The target was a glycosyl transferase from Bacteroidota, possibly a single domain of the full protein. The site lay where helical turns, a short strand and neighbouring loops brought hydrophobic and polar side chains together.

Target sequence: MIPKIIHYCWFGNKSKSKTALRCLDSWKTYAPDFEIKEWNESNTKQFQNKFYKDAYRKKKYAFVADVIRTSVLYTHGGIYMDLDMLLLKPINHLLIYDFFSGYEVEDRVNFALFGGIKGHRFFKSMHQFYKTTPFNQFSLPVITHTFSPIINEETLQENEVILDPDFFYALTYQNREQEFKKYVTINSIAVHLWDHSWEQKEEKETLWILIKKIKVVLVDYLFFNYPKAYFKRYFKEFSRKIAHKILLKS

Starting nanobody sequence: QVQLVESGGGLVQAGGSLRLSCAASRRTSSILAMAWFRQAPGKEREFVAKILWSSGSTTYGDSVKGRFTISRDKGKNTVYLQMDSLKPEDTAVYYCAAVLVGGDDEEPEGYNYWGQGTQVTVSS

All structures and binding effects described here were computed, and none was measured. Numbering runs sequentially along each chain, without an antibody scheme. Every edit was made in the binder, on the running best.

In the starting design, the binder's CDR1 gathered around the target's Asp164, with a salt bridge from Arg26 and hydrogen bonds from Thr28 and Ser30. Ser54 in CDR2 lay against the target's Tyr97 and Asn159, and Val101 in CDR3 against its Leu163 and Phe167.

Trial 1 put isoleucine in place of Thr28 and phenylalanine in place of Leu100, and predicted binding was far weaker. Isoleucine lacked the hydroxyl that had bonded to the target's Asp164, while phenylalanine added bulk where leucine had only grazed Phe167 and Asn187. No reliable pose emerged, and either edit could have been responsible.

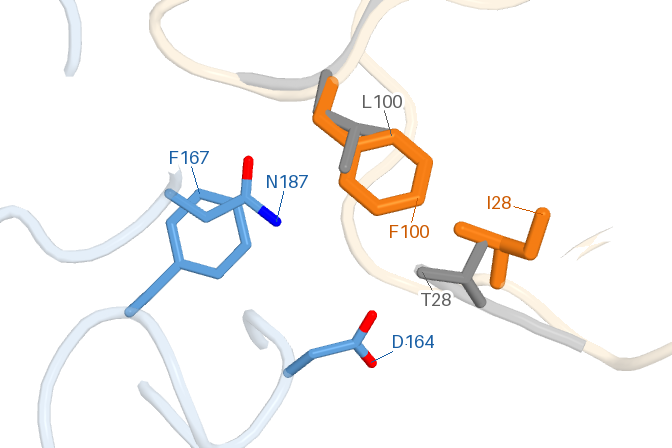
Isoleucine 28 and phenylalanine 100 near the target's Asp164, Phe167 and Asn187, with old side chains gray, new ones orange and target residues blue. The close-ups each come from a single predicted structure, whose polar contacts are dashed; some don't hold up in repeat predictions, and the text doesn't count them.

With leucine in place of Ser29 and phenylalanine in place of Leu32, trial 2 ranked far lower. Ser29 had hydrogen-bonded to the backbone of the target's Ile162, which a leucine side chain cannot do, and Leu32 had brushed its Tyr97. The variant's placement was too uncertain to show new contacts.

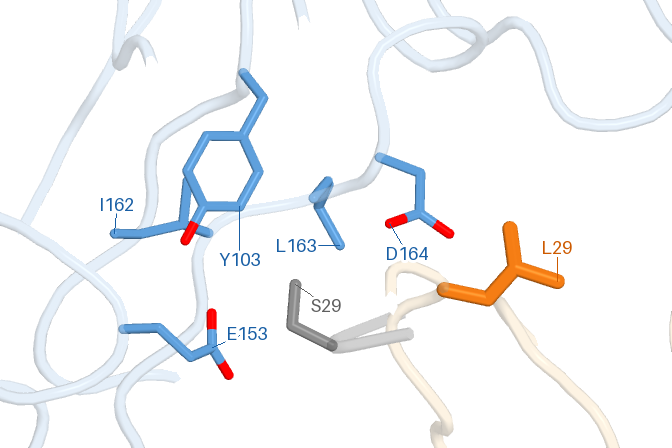
Leucine 29, overlaid on the earlier pose, near the target's Ile162, Leu163 and Asp164.

Trial 3 combined glutamate in place of Ser30, methionine in place of Ser54 and alanine in place of Leu100. It ranked about level with the start, which remained the running best. In a shifted pose, the glutamate gave up serine's hydrogen bonds to the target's Asp164 and brought a like charge close to it. The methionine packed against the target's Ile96 and Asn159, and the alanine against Phe167, so gains in packing may have offset the polar losses.

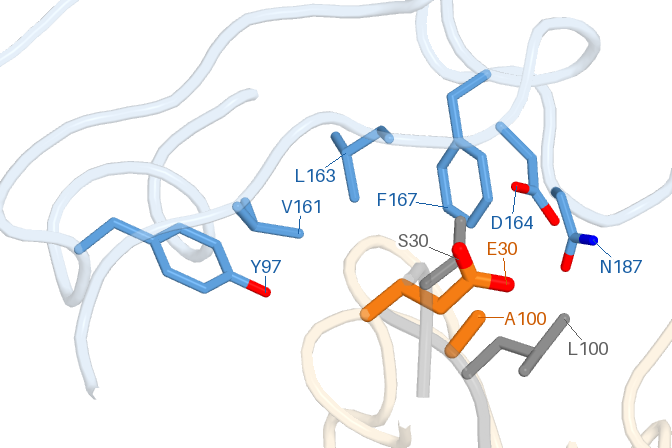
Glutamate 30 and alanine 100 with the target's Leu163, Asp164, Phe167 and Asn187.

In trial 4, serine in place of Leu100 was predicted to bind more weakly. Like leucine, it only skimmed the target's Phe167 and Asn187, so the local contacts explained little. Elsewhere, the binder's Thr28 lost its hydrogen bond to the target's Asp164.

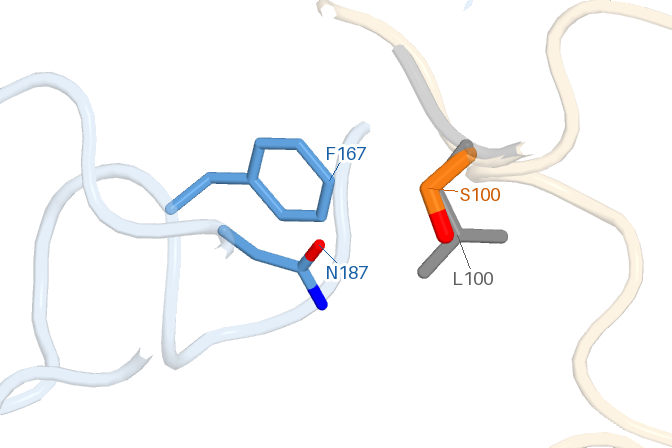
Serine 100 beside the target's Phe167 and Asn187.

Threonine in place of Val101, glutamine in place of Gly102 and phenylalanine in place of Tyr113 made up trial 5, which ranked much lower. Threonine put a hydroxyl where valine had met the target's hydrophobic Leu163 and Phe167. Gly102 and Tyr113 had made only glancing contact, with its His93 and Asn187 respectively. Without a dependable pose, the cause stayed open.

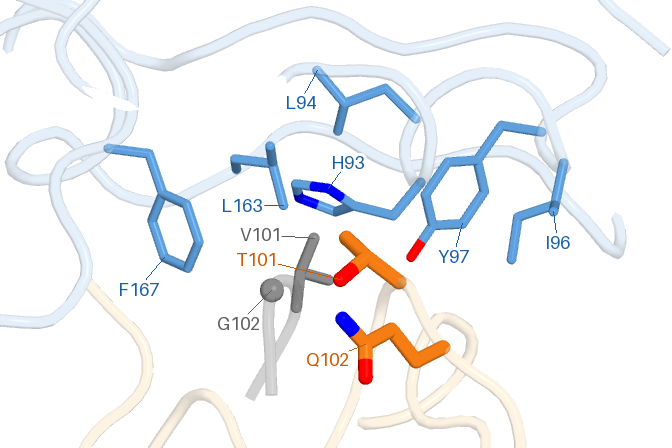
Threonine 101 and glutamine 102 near the target's His93, Tyr97, Leu163 and Phe167.

Trial 6 used leucine in place of Ser54 and serine in place of Gly102, and was predicted to bind far more weakly. Ser54 had packed against the target's Tyr97 and shared a backbone hydrogen bond with Asn159. The model could not place this variant with confidence. Trials 5 and 6 had both replaced Gly102, though neither isolated it.

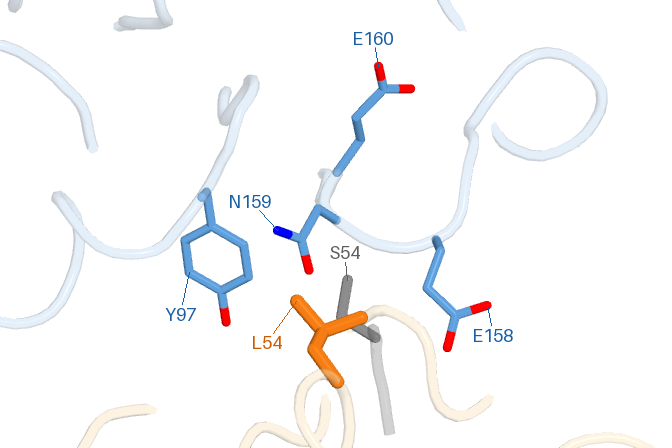
Leucine 54 near the target's Tyr97, Glu158, Asn159 and Glu160.

Trial 7 introduced lysine in place of Ser29, serine in place of Leu100 and methionine in place of Asn112. Predicted binding was stronger, and this became the running best. The binder shifted, and its Thr28 and Ser30 gave up their hydrogen bonds to the target's Asp164. Lys29 hydrogen-bonded to the backbone of the target's Gln157 and Glu160, packed against Val161 and used its own backbone to bond to Tyr97.

Ser100 now rested on the target's Phe167 and hydrogen-bonded to Asn187, while Met112 reached Ile186, where asparagine had made no lasting contact. The binder's Leu32 also settled against the target's His93, and the Gly102 backbone bonded to its Lys89. Since serine 100 alone had ranked lower, any benefit from it apparently depended on the new pose.

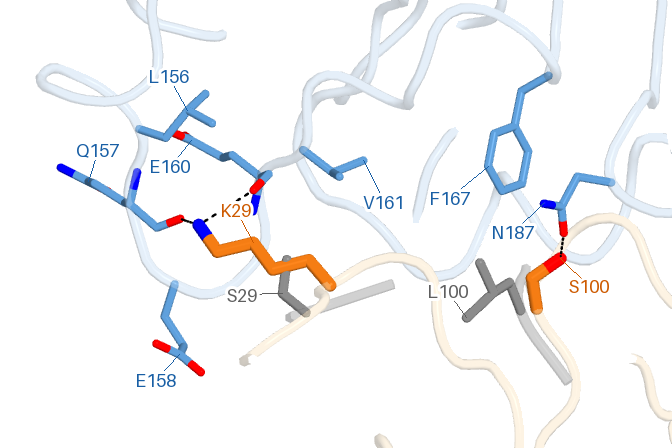
Lysine 29 and serine 100 with the target's Gln157, Glu160, Val161, Phe167 and Asn187, the old binder overlaid on the new pose.

Trial 8 restored serine in place of Lys29 and ranked lower. The short side chain only brushed the target around Val161 to Asp164. The pose moved again, with the binder's Ser30 returning to the target's Asp164 and its Leu32, Ser100 and Gly102 losing their hold on the target's His93, Phe167 and Lys89. This single edit showed that the lysine contributed, probably because its long reach and terminal amine anchored the pose.

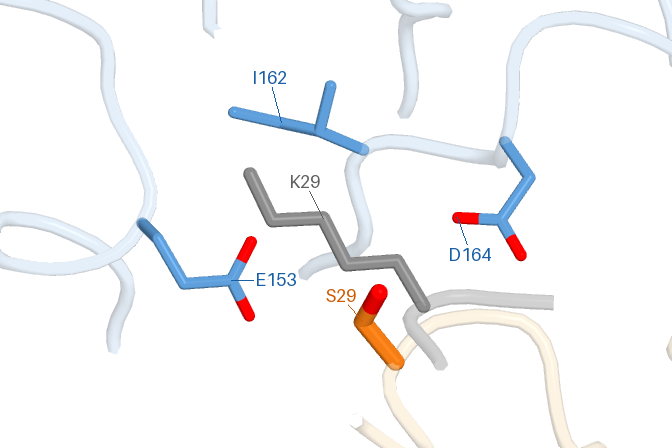
Serine 29 near the target's Glu153, Ile162 and Asp164, the old binder overlaid on the new pose.

With isoleucine in place of Ser54, trial 9 was predicted to bind more tightly and was carried forward. In the running best's pose, serine had made no persistent contact, whereas isoleucine packed against the target's Ile96 and Tyr97. Covering this hydrophobic surface was the likely benefit, which suggested that the glycine edit may have been the trouble in trial 6.

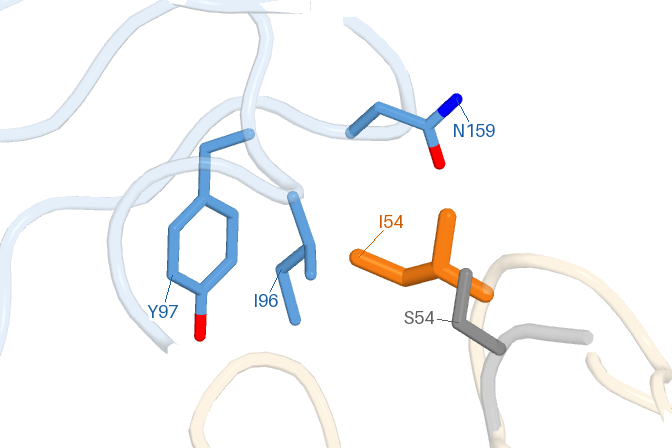
Isoleucine 54 with the target's Ile96, Tyr97 and Asn159.

Glutamate in place of Gly102, the only edit in trial 10, made predicted binding far weaker. The glycine backbone had hydrogen-bonded to the target's Lys89, yet an acidic side chain near that lysine left no credible pose. The position may have had no room for a side chain, or needed a backbone shape that glycine adopts most easily.

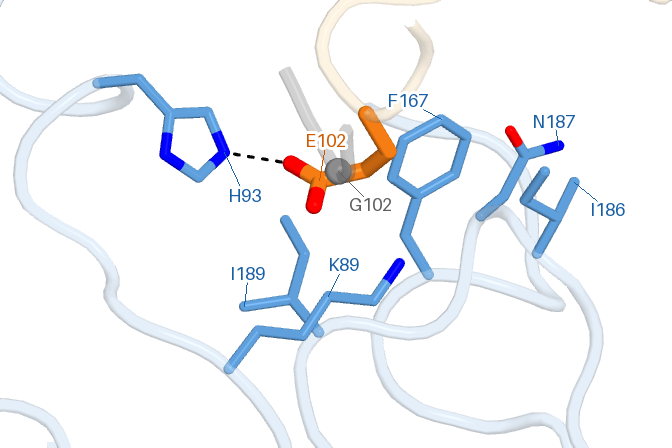
Glutamate 102 near the target's Lys89, His93, Phe167 and Asn187.

Trial 11 placed glutamate in place of Arg26, valine in place of Ser30 and glutamate in place of Leu32, and ranked far lower. Position 26 had no stable contact before or after. Valine lay on the target's Leu163, where serine had met Phe167, and Glu32 added a hydrogen bond to the packing on His93. The binder's Gly102, however, lost its bond to the target's Lys89. These changes did not clearly explain so large a drop.

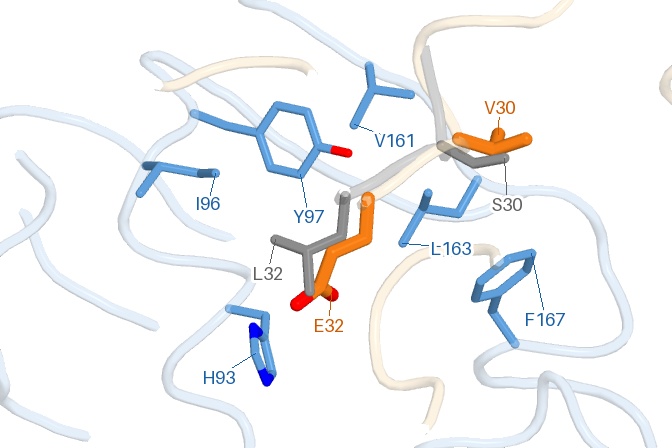
Valine 30 and glutamate 32 with the target's His93, Tyr97, Leu163 and Phe167.

Trial 12 carried asparagine in place of Arg27, tyrosine in place of Ile54 and histidine in place of Val101. Predicted binding was much weaker. Position 27 traded a salt bridge with the target's Glu153 for a hydrogen bond to Asp164, and tyrosine extended the packing at 54 to Asn159. Histidine gained hydrogen bonds to the target's His93 and Tyr97 but left Leu163, and the binder's Lys29 lost its bond to the target's Glu160. A polar ring may have suited this largely hydrophobic patch less than valine, though the edits were not separated.

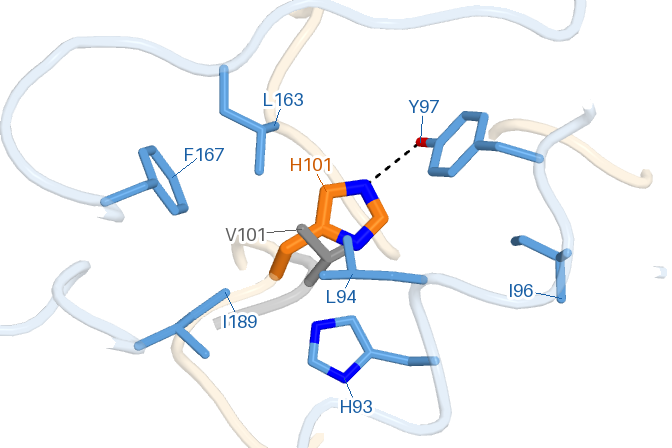
Histidine 101 among the target's His93, Leu94, Tyr97, Leu163 and Phe167.

For trial 13, phenylalanine in place of Arg27 and methionine in place of Ile54 ranked higher, giving a new running best. Phenylalanine made no regular contact, so the salt bridge to the target's Glu153 was evidently dispensable. Methionine kept the packing on its Ile96 and Tyr97 and also reached Asn159. That flexible fit was a plausible source of the gain, but neither edit was tested alone.

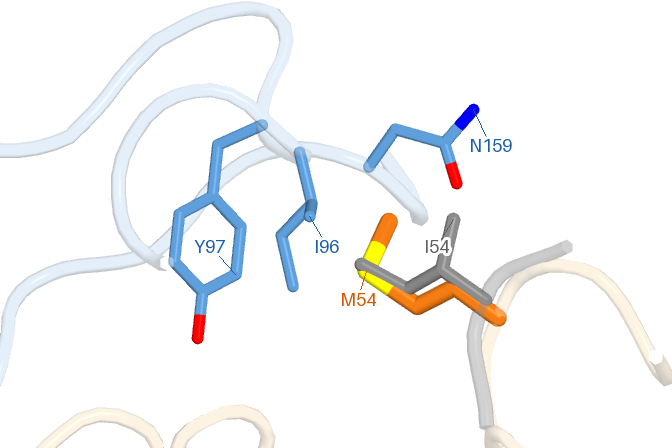
Methionine 54 with the target's Ile96, Tyr97 and Asn159.

Trial 14, with isoleucine in place of Ser100 and valine in place of Gly102, was predicted to bind much more weakly. No trustworthy pose remained. Isoleucine removed the hydroxyl next to the target's Asn187, and valine put a branched side chain where glycine had bonded to Lys89. Either might have disturbed CDR3.

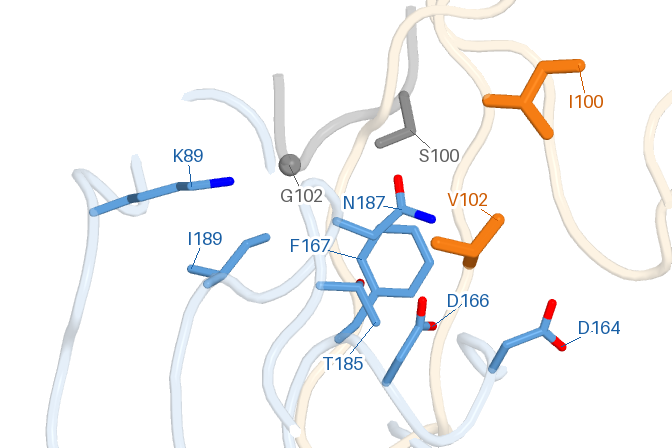
Isoleucine 100 and valine 102, overlaid on the earlier pose, near the target's Lys89, Phe167 and Asn187.

Trial 15 brought tyrosine in place of Leu32, tyrosine in place of Ser100 and leucine in place of Glu109. It ranked far lower. Tyr32 spread from the target's His93 onto Ile96, and Tyr100 packed against Phe167 and Asn187 without serine's hydrogen bond. Position 109 lost its faint contact with the target's Ile186. The pose shifted and the binder's Gly102 parted from the target's Lys89, perhaps displaced by the larger rings.

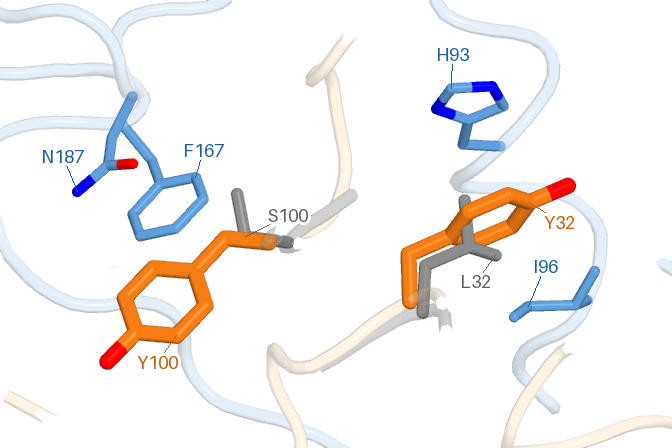
Tyrosines 32 and 100 with the target's His93, Ile96, Phe167 and Asn187.

The best design overall came from trial 13. It ranked far higher than the start, had a confidently modelled interface, and retained the binder edits Phe27, Lys29, Met54, Ser100 and Met112.

Final sequence: QVQLVESGGGLVQAGGSLRLSCAASRFTKSILAMAWFRQAPGKEREFVAKILWMSGSTTYGDSVKGRFTISRDKGKNTVYLQMDSLKPEDTAVYYCAAVSVGGDDEEPEGYMYWGQGTQVTVSS

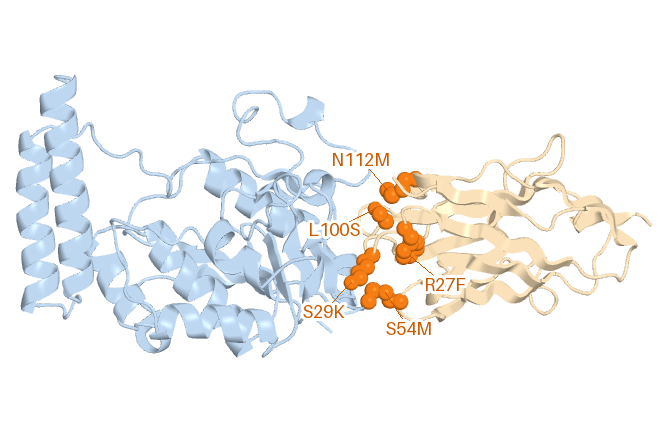
The final complex, with the target pale blue, the binder pale orange and side chains that differ from the start as orange spheres.

For this target, the predictions favored a binder with lysine at 29, reaching the backbone of the target's Gln157 and Glu160, and glycine at 102, bonding to its Lys89. They favored isoleucine or methionine at 54 over the target's Ile96 and Tyr97, an edit isolated only for isoleucine.

The best design also kept Val101 against the target's His93, Tyr97, Leu163 and Phe167, Leu32 on its His93 and Ser30 on its Phe167. Around the target's Ile186 and Asn187, it offered packing from Met112 and hydrogen bonds from Ser100 and Tyr113, while framework Lys74 formed a salt bridge with the target's Glu158.

The clearest thing to avoid was replacing Gly102, since every variant that did so lost a reliable pose. Aromatic rings at 32 or 100 and polar residues at 101 also appeared only in designs that ranked far lower, although always alongside other edits.